Engineer: The target is the bacterial lysine N-acyltransferase MbtK: MMEISFRPVEHRDFPLLLAWLARPHVREWWDNGDDTLEKVAAHYGSPSAARFIALQGEGRPIGYIQYYRADADEVGVDMFLGEPELVGRGVGTATLRAFLGLVAQREHPRTVIVDPDPRNGRAIRCYTKVGFQPVATITNDDGHPALIMRLDLRTPTPDKEGTT

The starting nanobody, numbered sequentially along its chain, is: QVKLEESGGGLVQAGGSLRLSCAASGRTSSIDAMGWFRQTPGKERELVAAINILTGDTHYADSVKGRFTISRDNAKSTVYLQMNSLKPEDTAVYYCAADRLRRGWPYWGPGTQVTVSS

A model of the two together, with the target as the first chain:
């Protein structure tokens, strides 16, 4: 259908991020208290993750997606859709699949992880459709539970970098 | 927890250089990025430069791009801010801070004054 693309977050995107972060469907699972432009700039300007605006069709901003390197062979991904009318229509699944292509090309990880709240059934169903599988439940740094789900992106190279 | 200690601030003439250092101690393995904020009286702290501890990826405010360089020495749990071509408008208290991906910037140093005279 419409193609999904990505561009890096820039200073000009902070008002859009601020607006999205205030919306109830985003705040339900993505609430870091970033309720001013200054807080958004400090958080989303940080290089702790590679941060992108997801775009649909002719460049319509539809959401936010990031990756971060969890270790030498593992990349973590996290995202939200900014527009409520896009939720529950397969847009999240399509966006994540497209982004995994970008991550594979830029980072060549062995595995990718996501860490939704175990109560977030919509996110878990989305990740399952993409091929992520649950591996553990943890308590993350903010005290909230996270379900770690992993996707194995094995390279077709036959050699020892990926071997026993 | 994480403790941050800055050094290297002071008085310098316009056009001059300073190098700030920030050493981290404590539970440093959970830090995702370190960086420098600056604050002038009556204004909010501004993120000036930051570096991802694992990847080395950097971020700079537009006002300092090309003049300031952030770097790291992971063996010493230390980041450096090399500040060249200093201008009077760079005068501020500079704070080292450490970022955790989901927590924003929970850890801060006490700050060091940089004063650039004309």
């Amino acid at each position: 259908m419409m193609e999904i693309s990505f561009r890096p977050v820039e200073h000009r995107d902070f008002p859009l991020l601020l607006a999205w972060l205030a919306r109830p469907h985003v705040r339900e699972w993505w609430d870091n208290g970033d309720d001013t432009l200054e807080k958004v700039a400090a958080h989303y300007g940080s290089p702790s993750a590679a941060r992108f605006i997801a775009l649909q069709g002719e460049g319509r901003p539809i959401g936010y997606i990031q990756y971060y390197r969890a270790d030498a062979d593992e990349v973590g991904v996290d995202m939200f859709l900014g527009e409520p009318e896009l939720v529950g229509r397969g847009v999240g699944t399509a966006t994540l699949r497209a982004f995994l292509g970008l991550v594979a090309q830029r980072e060549h990880p062995r595995t990718v992880i996501v860490d939704p709240d175990p109560r977030n059934g919509r996110a878990i169903r989305c990740y399952t459709k993409v091929g992520f599988q649950p591996v553990a439940t943890i308590t993350n740094d903010d005290g909230h539970p996270a379900l770690i789900m992993r996707l194995d992106l094995r390279t077709p190279t036959p050699d020892k970098e990926g071997t026993t | 927890q994480v403790k941050l200690e800055e050094s290297g601030g002071g008085l310098v003439q316009a056009g001059g250089s300073l190098r700030l250092s920030c050493a981290a101690s404590g539970r440093t393995s959970s830090i995702d990025a370190m960086g420098w904020f600056r604050q002038t009286p009556g204004k909010e702290r501004e993120l000036v430069a930051a570096i991802n501890i694992l990847t080395g990826d950097t971020h700079y405010a537009d006002s300092v791009k090309g003049r300031f360089t952030i770097s790291r020495d992971n063996a010493k749990s230390t980041v450096y801010l090399q500040m060249n071509s200093l201008k009077p408008e760079d005068t501020a208290v500079y704070y080292c801070a450490a970022d955790r991906l989901r927590r924003g910037w929970p850890y801060w140093g006490p700050g060091t004054q940089v004063t650039v005279s004309s």

Analyst: All structures and outcomes here come from computation, and none from experiment.

Engineer: Binder D32, in CDR1, only grazes target S48. Would the D32M variant outcompete the starting nanobody for the target?

Analyst: Yes, it is predicted to. M32 rests against target S48 and Y68, and binder L101 and R102 gain backbone hydrogen bonds to target H43 and N32, respectively. A flexible, nonpolar side chain probably reaches the tyrosine ring better than a short carboxylate. This design becomes the baseline.

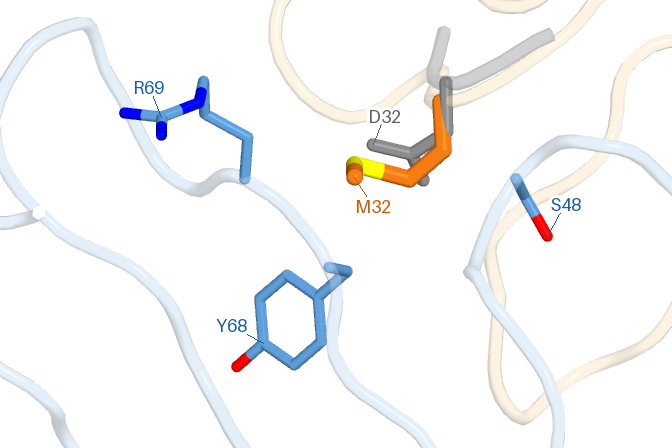
D32M beside target S48, Y68 and R69, with the old side chain gray, the new one orange and target residues blue. Throughout, dashed lines are the polar contacts of just the one model drawn; the text counts only contacts that most of the models share.

Engineer: In CDR3, D99 hydrogen-bonds to target S46 and S48, R100 forms a salt bridge with target D141, and L101 lies against target S48 and Y68. Is D99E with R100V and L101R an upgrade over the baseline?

Analyst: No, it's a predicted sideways move. E99 keeps both hydrogen bonds and adds a salt bridge to target R51, while R101 pairs with target D78 and D115. V100 gives up its salt bridge, and some packing disappears elsewhere, so gains and losses may cancel. The baseline stays.

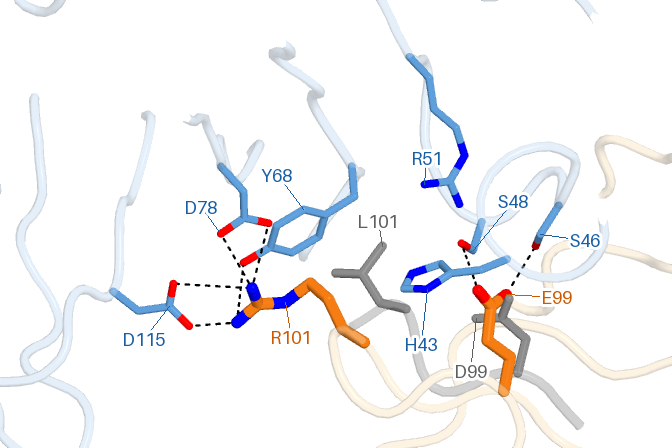
L101R and D99E with target S46, S48, R51, Y68, D78 and D115.

Engineer: Binder L54 sits on target R69 and D71, L101 on target S48 and Y68, and G104 just brushes target H43. Is L54A with L101R and G104W harmful or helpful?

Analyst: Very harmful, by the prediction. A54 loses steady contact, although R101 reaches target D78 and D115 and W104 covers target D34, K39 and H43. The added contacts don't explain the drop. Replacing glycine with something so large may strain the loop, but no mutation is isolated here.

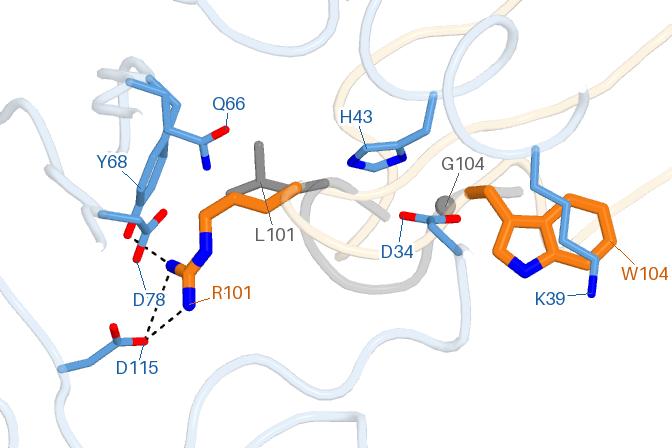
L101R and G104W with target D34, K39, H43, Y68, D78 and D115.

Engineer: Binder R102 forms salt bridges with target D78 and D115, while D57 and G104 hardly reach target P47 and H43, respectively. Say we engineer in D57N, R102H and G104D. Gain, loss, or no real change in binding?

Analyst: A large predicted loss. N57 stays peripheral. H102 hydrogen-bonds to target D115 but lacks both salt bridges, and D104, though bonded to target H43, sits near target D34. Removing a positive charge and adding a negative one probably suits this acidic surface poorly.

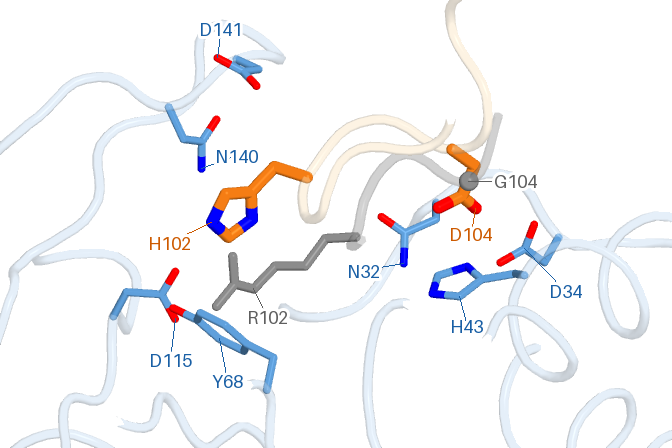
R102H and G104D with target D34, H43, D115 and N140.

Engineer: Binder R27 and R100 both pair with target D141, and L54 contacts target R69 and D71. Tell me whether R27K with L54N and R100L affects binding.

Analyst: It doesn't appear to in the model. K27 and N54 make no lasting contact, and L100 only skims target D141. Those salt bridges and the leucine's packing therefore seem dispensable. The baseline still carries only D32M.

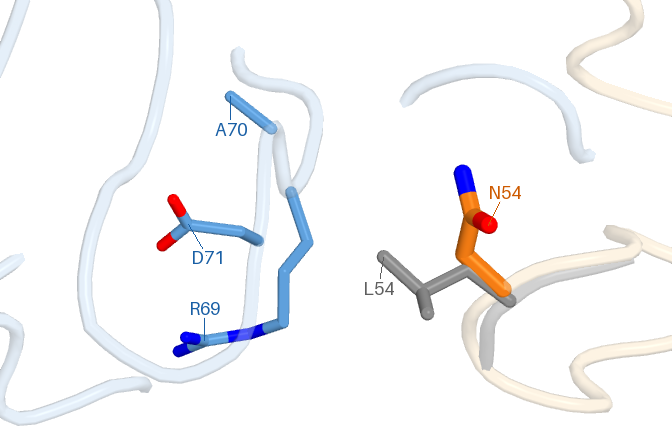
L54N beside target R69, A70 and D71.

Engineer: Binder D99 bonds to target S46 and S48, and R103 forms a salt bridge with target D142. Would a design with D99E and R103P outcompete the baseline?

Analyst: No, it is expected to lose badly. E99 keeps the serine bonds, but P103 scarcely meets target D142. Binder M32 also loses its packing against target S48, and L101 its backbone bond to target H43. The two mutations together may reshape CDR3 unfavorably, though their shares are unclear.

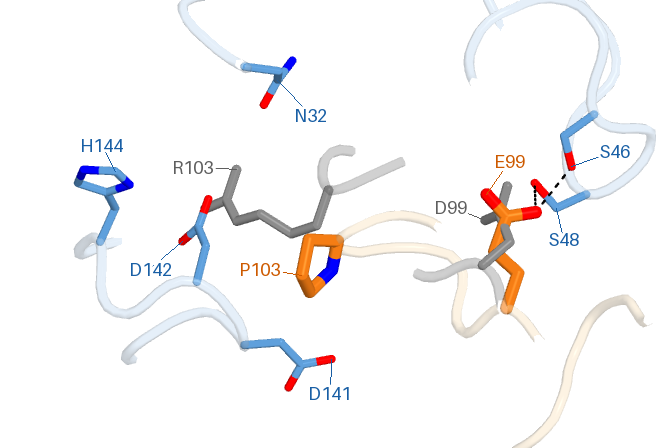
D99E and R103P with target S46, S48, D141 and D142.

Engineer: Binder A33 nestles against target S48, R100 pairs with target D141, and L101 touches target S48 and Y68. Is A33Y with R100N and L101S an upgrade?

Analyst: No, it's a steep predicted downgrade. The nanobody has no reliable placement on the target, so there are no new contacts to interpret. Crowding at position 33 or lost packing at 101 could contribute, but both are guesses.

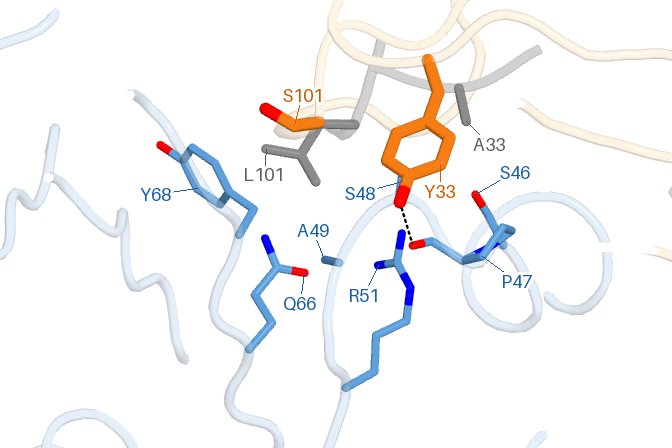
L101S and A33Y with target S46, P47, S48 and Y68.

Engineer: Binder R103 lies against target D142 and pairs with its charge. Is R103P alone harmful or helpful?

Analyst: Neither, according to the prediction. P103 loses the salt bridge and just grazes target D141, while framework residue E44 gains a hydrogen bond to target T36. The bridge seems expendable, and proline alone doesn't account for the drop seen alongside D99E. The baseline is unchanged.

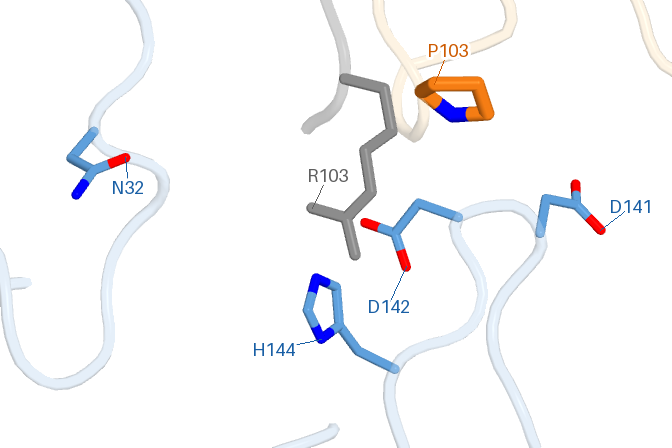
R103P near target N32, D141, D142 and H144.

Engineer: Binder M32 touches target S48 and Y68, and A33 shares that serine. Say we introduce M32Y and A33G. Gain, loss, or no real change?

Analyst: No real change in computed binding. Y32 keeps the contact with target Y68, while both positions loosen against the serine. Covering the target's ring may be what matters at 32, and either methionine or tyrosine can do that. Neither mutation is kept.

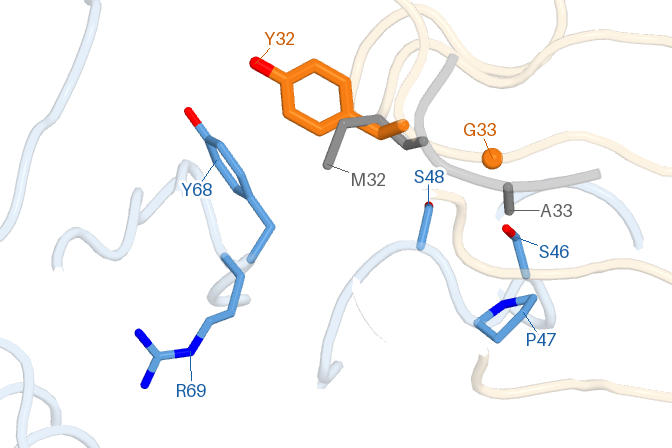
M32Y and A33G with target P47, S48 and Y68.

Engineer: Binder L101 rests on target S48 and Y68, with a backbone bond to target H43. Tell me whether L101R by itself affects binding.

Analyst: It isn't predicted to. R101 retains the backbone bond and the tyrosine contact, leaves the serine, and forms salt bridges with target D78 and D115. Binder R102 already pairs with those acids, and stripping water from another charge is costly, which may cancel the benefit. Leucine stays in the baseline.

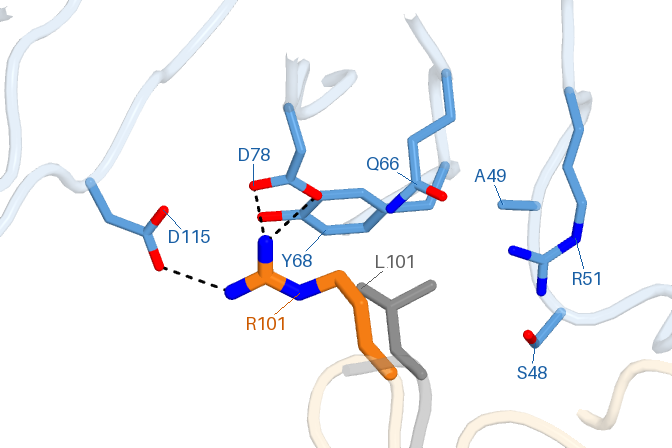
L101R with target S48, Y68, D78 and D115.

Engineer: Binder L54 leans on target R69 and D71, and G104 is just within reach of target H43. Would a design with L54R and G104S outcompete the baseline?

Analyst: Plausibly not; they are modelled as evenly matched. R54 hydrogen-bonds to the backbone of target R69 and A70, and S104 settles against target H43. However, binder L101 and R102 lose their backbone bonds to target H43 and N32, perhaps offsetting the gains. The baseline holds.

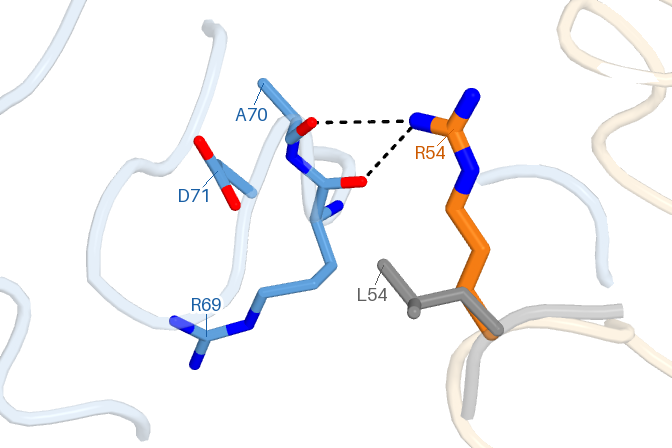
L54R beside target R69, A70 and D71.

Engineer: Binder L54 contacts target R69 and D71, D57 skims target P47, and R102 pairs with target D78 and D115. Is L54S with D57F and R102S an upgrade?

Analyst: No, it's a large computed downgrade. S54 loses steady contact and F57 adds almost none. S102 bonds to target H43 and S48 instead of the acids, while binder R103 picks up target D115. That suggests a rearranged CDR3, possibly because R102 no longer anchors it.

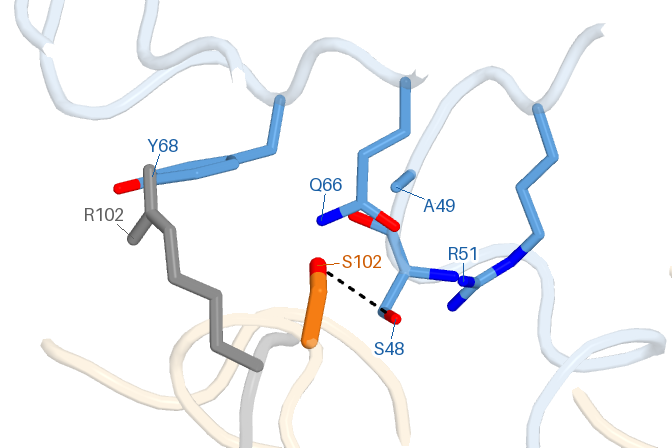
R102S near target S48, R51 and Y68, with the old binder laid onto the new pose.

Engineer: Binder A33 touches target S48, N52 hydrogen-bonds to the backbone of target P47, and L54 meets target R69 and D71. Is A33R with N52F and L54E harmful or helpful?

Analyst: Strongly harmful in the prediction, with no trustworthy pose to inspect. Phenylalanine cannot make asparagine's side-chain hydrogen bond, and two larger residues may crowd target P47 and S48, but the cause remains uncertain.

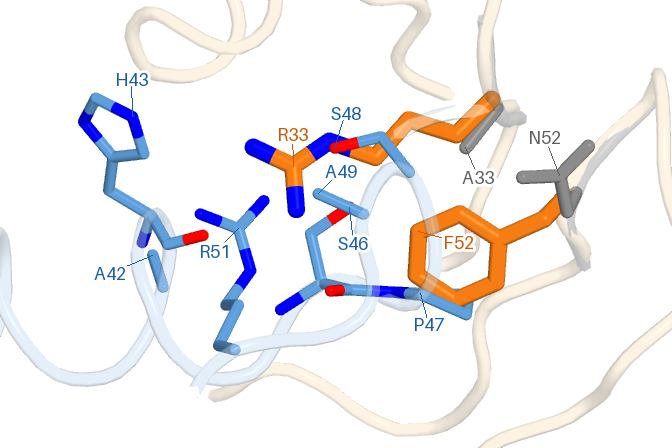
N52F and A33R near target S46, P47 and S48, with the variant laid onto the earlier design's pose.

Engineer: Binder I51 and G104 have only glancing contact with target P47 and H43, respectively, while R102 holds target D78 and D115. Say we engineer in I51F, R102V and G104Y. Gain, loss, or no real change?

Analyst: A heavy loss is predicted. F51 remains marginal, Y104 contacts target N32 and H43, and V102 lies on target N140 and D142 without salt bridges. Histidine, serine and valine at 102 all accompany large drops, which points toward a need for arginine, although each comes with other mutations.

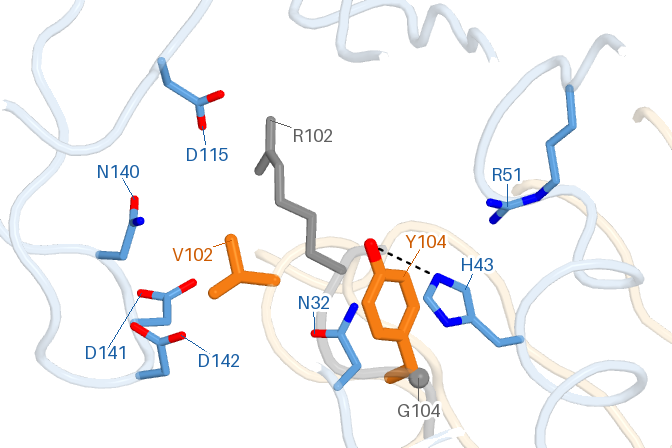
R102V and G104Y with target N32, H43, D115, N140 and D142.

Engineer: Binder D99 bonds to target S46 and S48, and R100 pairs with target D141. Tell me whether D99E with R100V affects binding.

Analyst: It seems to: predicted binding improves. E99 keeps both serine bonds, V100 only brushes target D141, and binder L101 shifts onto target N140 and D141. The longer acid and the branched valine may let the loop settle differently. Credit goes to the pair, since D99E fares badly alongside R103P. Both join D32M in the baseline.

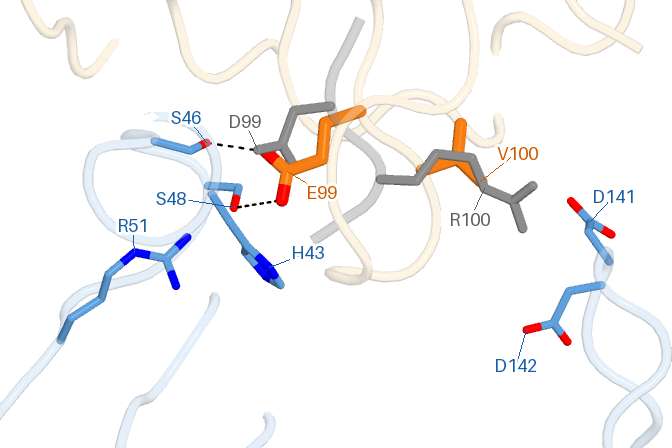
D99E and R100V with target S46, S48, R51 and D141.

Engineer: Binder L101 now lies along target N140, D141 and D142, R103 touches target N32 and pairs with D142, and P106 has no stable contact. Would a design with L101R, R103P and P106A outcompete this baseline?

Analyst: Yes, it is expected to. R101 hydrogen-bonds to target Y68 and forms salt bridges with target D78 and D115. P103 covers target D141 and D142, and A106 still makes no steady contact. Proline may take over the surface that leucine vacates. L101R and R103P are each neutral on the earlier baseline, so context seems to matter, and P106A could contribute through loop shape. All three are carried forward.

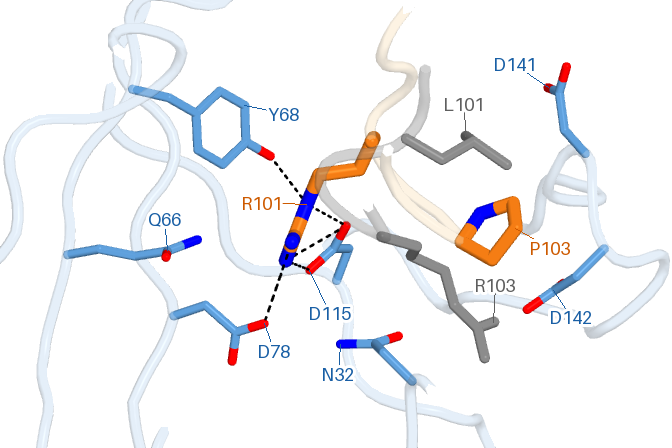
L101R and R103P with target Y68, D78, D115, D141 and D142.

Engineer: Binder R102 pairs with target D78 and D115 and shares a backbone bond with target D141. Binder P103 covers target D141 and D142, and Y107 hydrogen-bonds to target D141. Is R102N with P103K and Y107R an upgrade?

Analyst: No, it's a major predicted downgrade. N102 has just a hydrogen bond to target D115, and binder R101 loses its bond to target Y68. K103 and R107 form salt bridges with target D142 and D141, respectively, but positive charge there apparently cannot replace arginine at 102. The baseline stands.

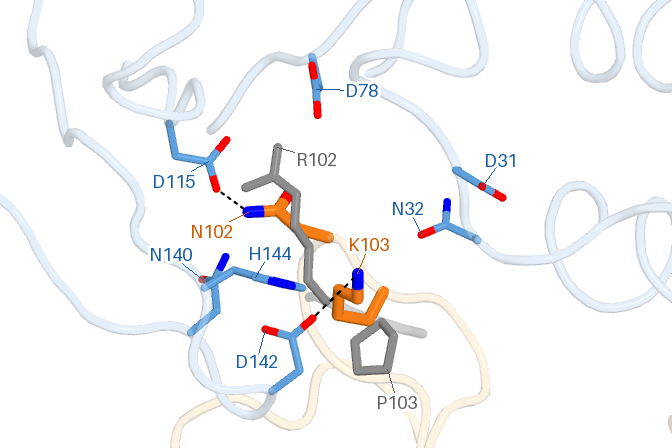
R102N and P103K with target D78, D115, N140 and D142.

Engineer: Binder A33 now lightly touches target S46 and S48. Is A33Y alone harmful or helpful?

Analyst: Very harmful, as modelled. Y33 presses against target S48, while binder M32 loses that contact and E44 loses its hold on target T36. The ring probably needs more room than the site offers and shifts the nanobody. Alanine stays.

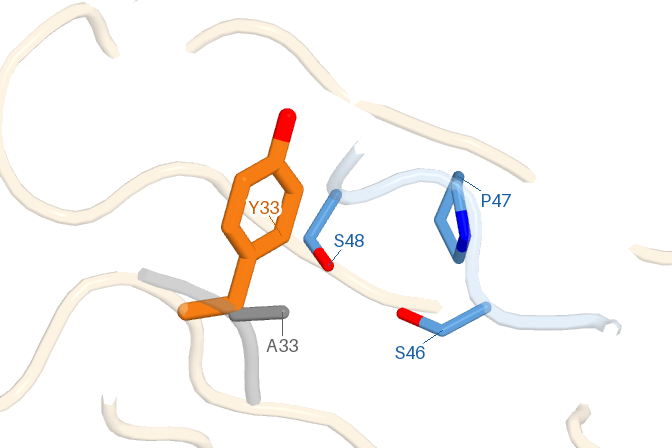
A33Y beside target S46, P47 and S48.

Engineer: Which design is best overall?

Analyst: The one carrying D32M, D99E, R100V, L101R, R103P and P106A. It is predicted to bind far better than the start, with a confidently modelled interface. Its sequence is: QVKLEESGGGLVQAGGSLRLSCAASGRTSSIMAMGWFRQTPGKERELVAAINILTGDTHYADSVKGRFTISRDNAKSTVYLQMNSLKPEDTAVYYCAAEVRRPGWAYWGPGTQVTVSS

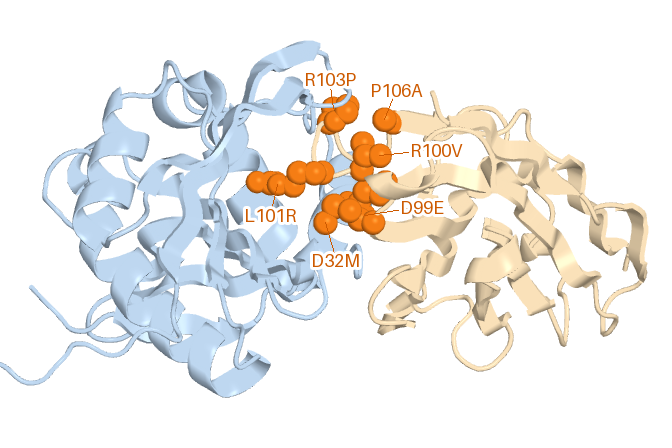
The whole final complex, with the target pale blue, the binder pale orange and side chains that differ from the start as orange spheres.

Engineer: What does this target want from a binder?

Analyst: The predictions favor arginine at binder position 102, facing target D78 and D115. A second arginine at 101 fits there too, but comes with a gain only alongside P103 and A106. They favor an acid at 99 for target S46 and S48, best as glutamate beside V100, and a sizeable, mostly nonpolar residue at 32 against target Y68.

Binder F37, L47, A50, N52, H59 and W105 supply packing and hydrogen bonds along the target stretch from A42 to P47, though none is varied alone. Position 54 is more forgiving, and extra salt bridges to target D141 and D142 appear unnecessary.

The predictions argue against bulk at binder position 33. Less certainly, because those mutations come in groups, they also disfavor replacing R102 or putting a large or acidic residue at 104, near target D34 and H43.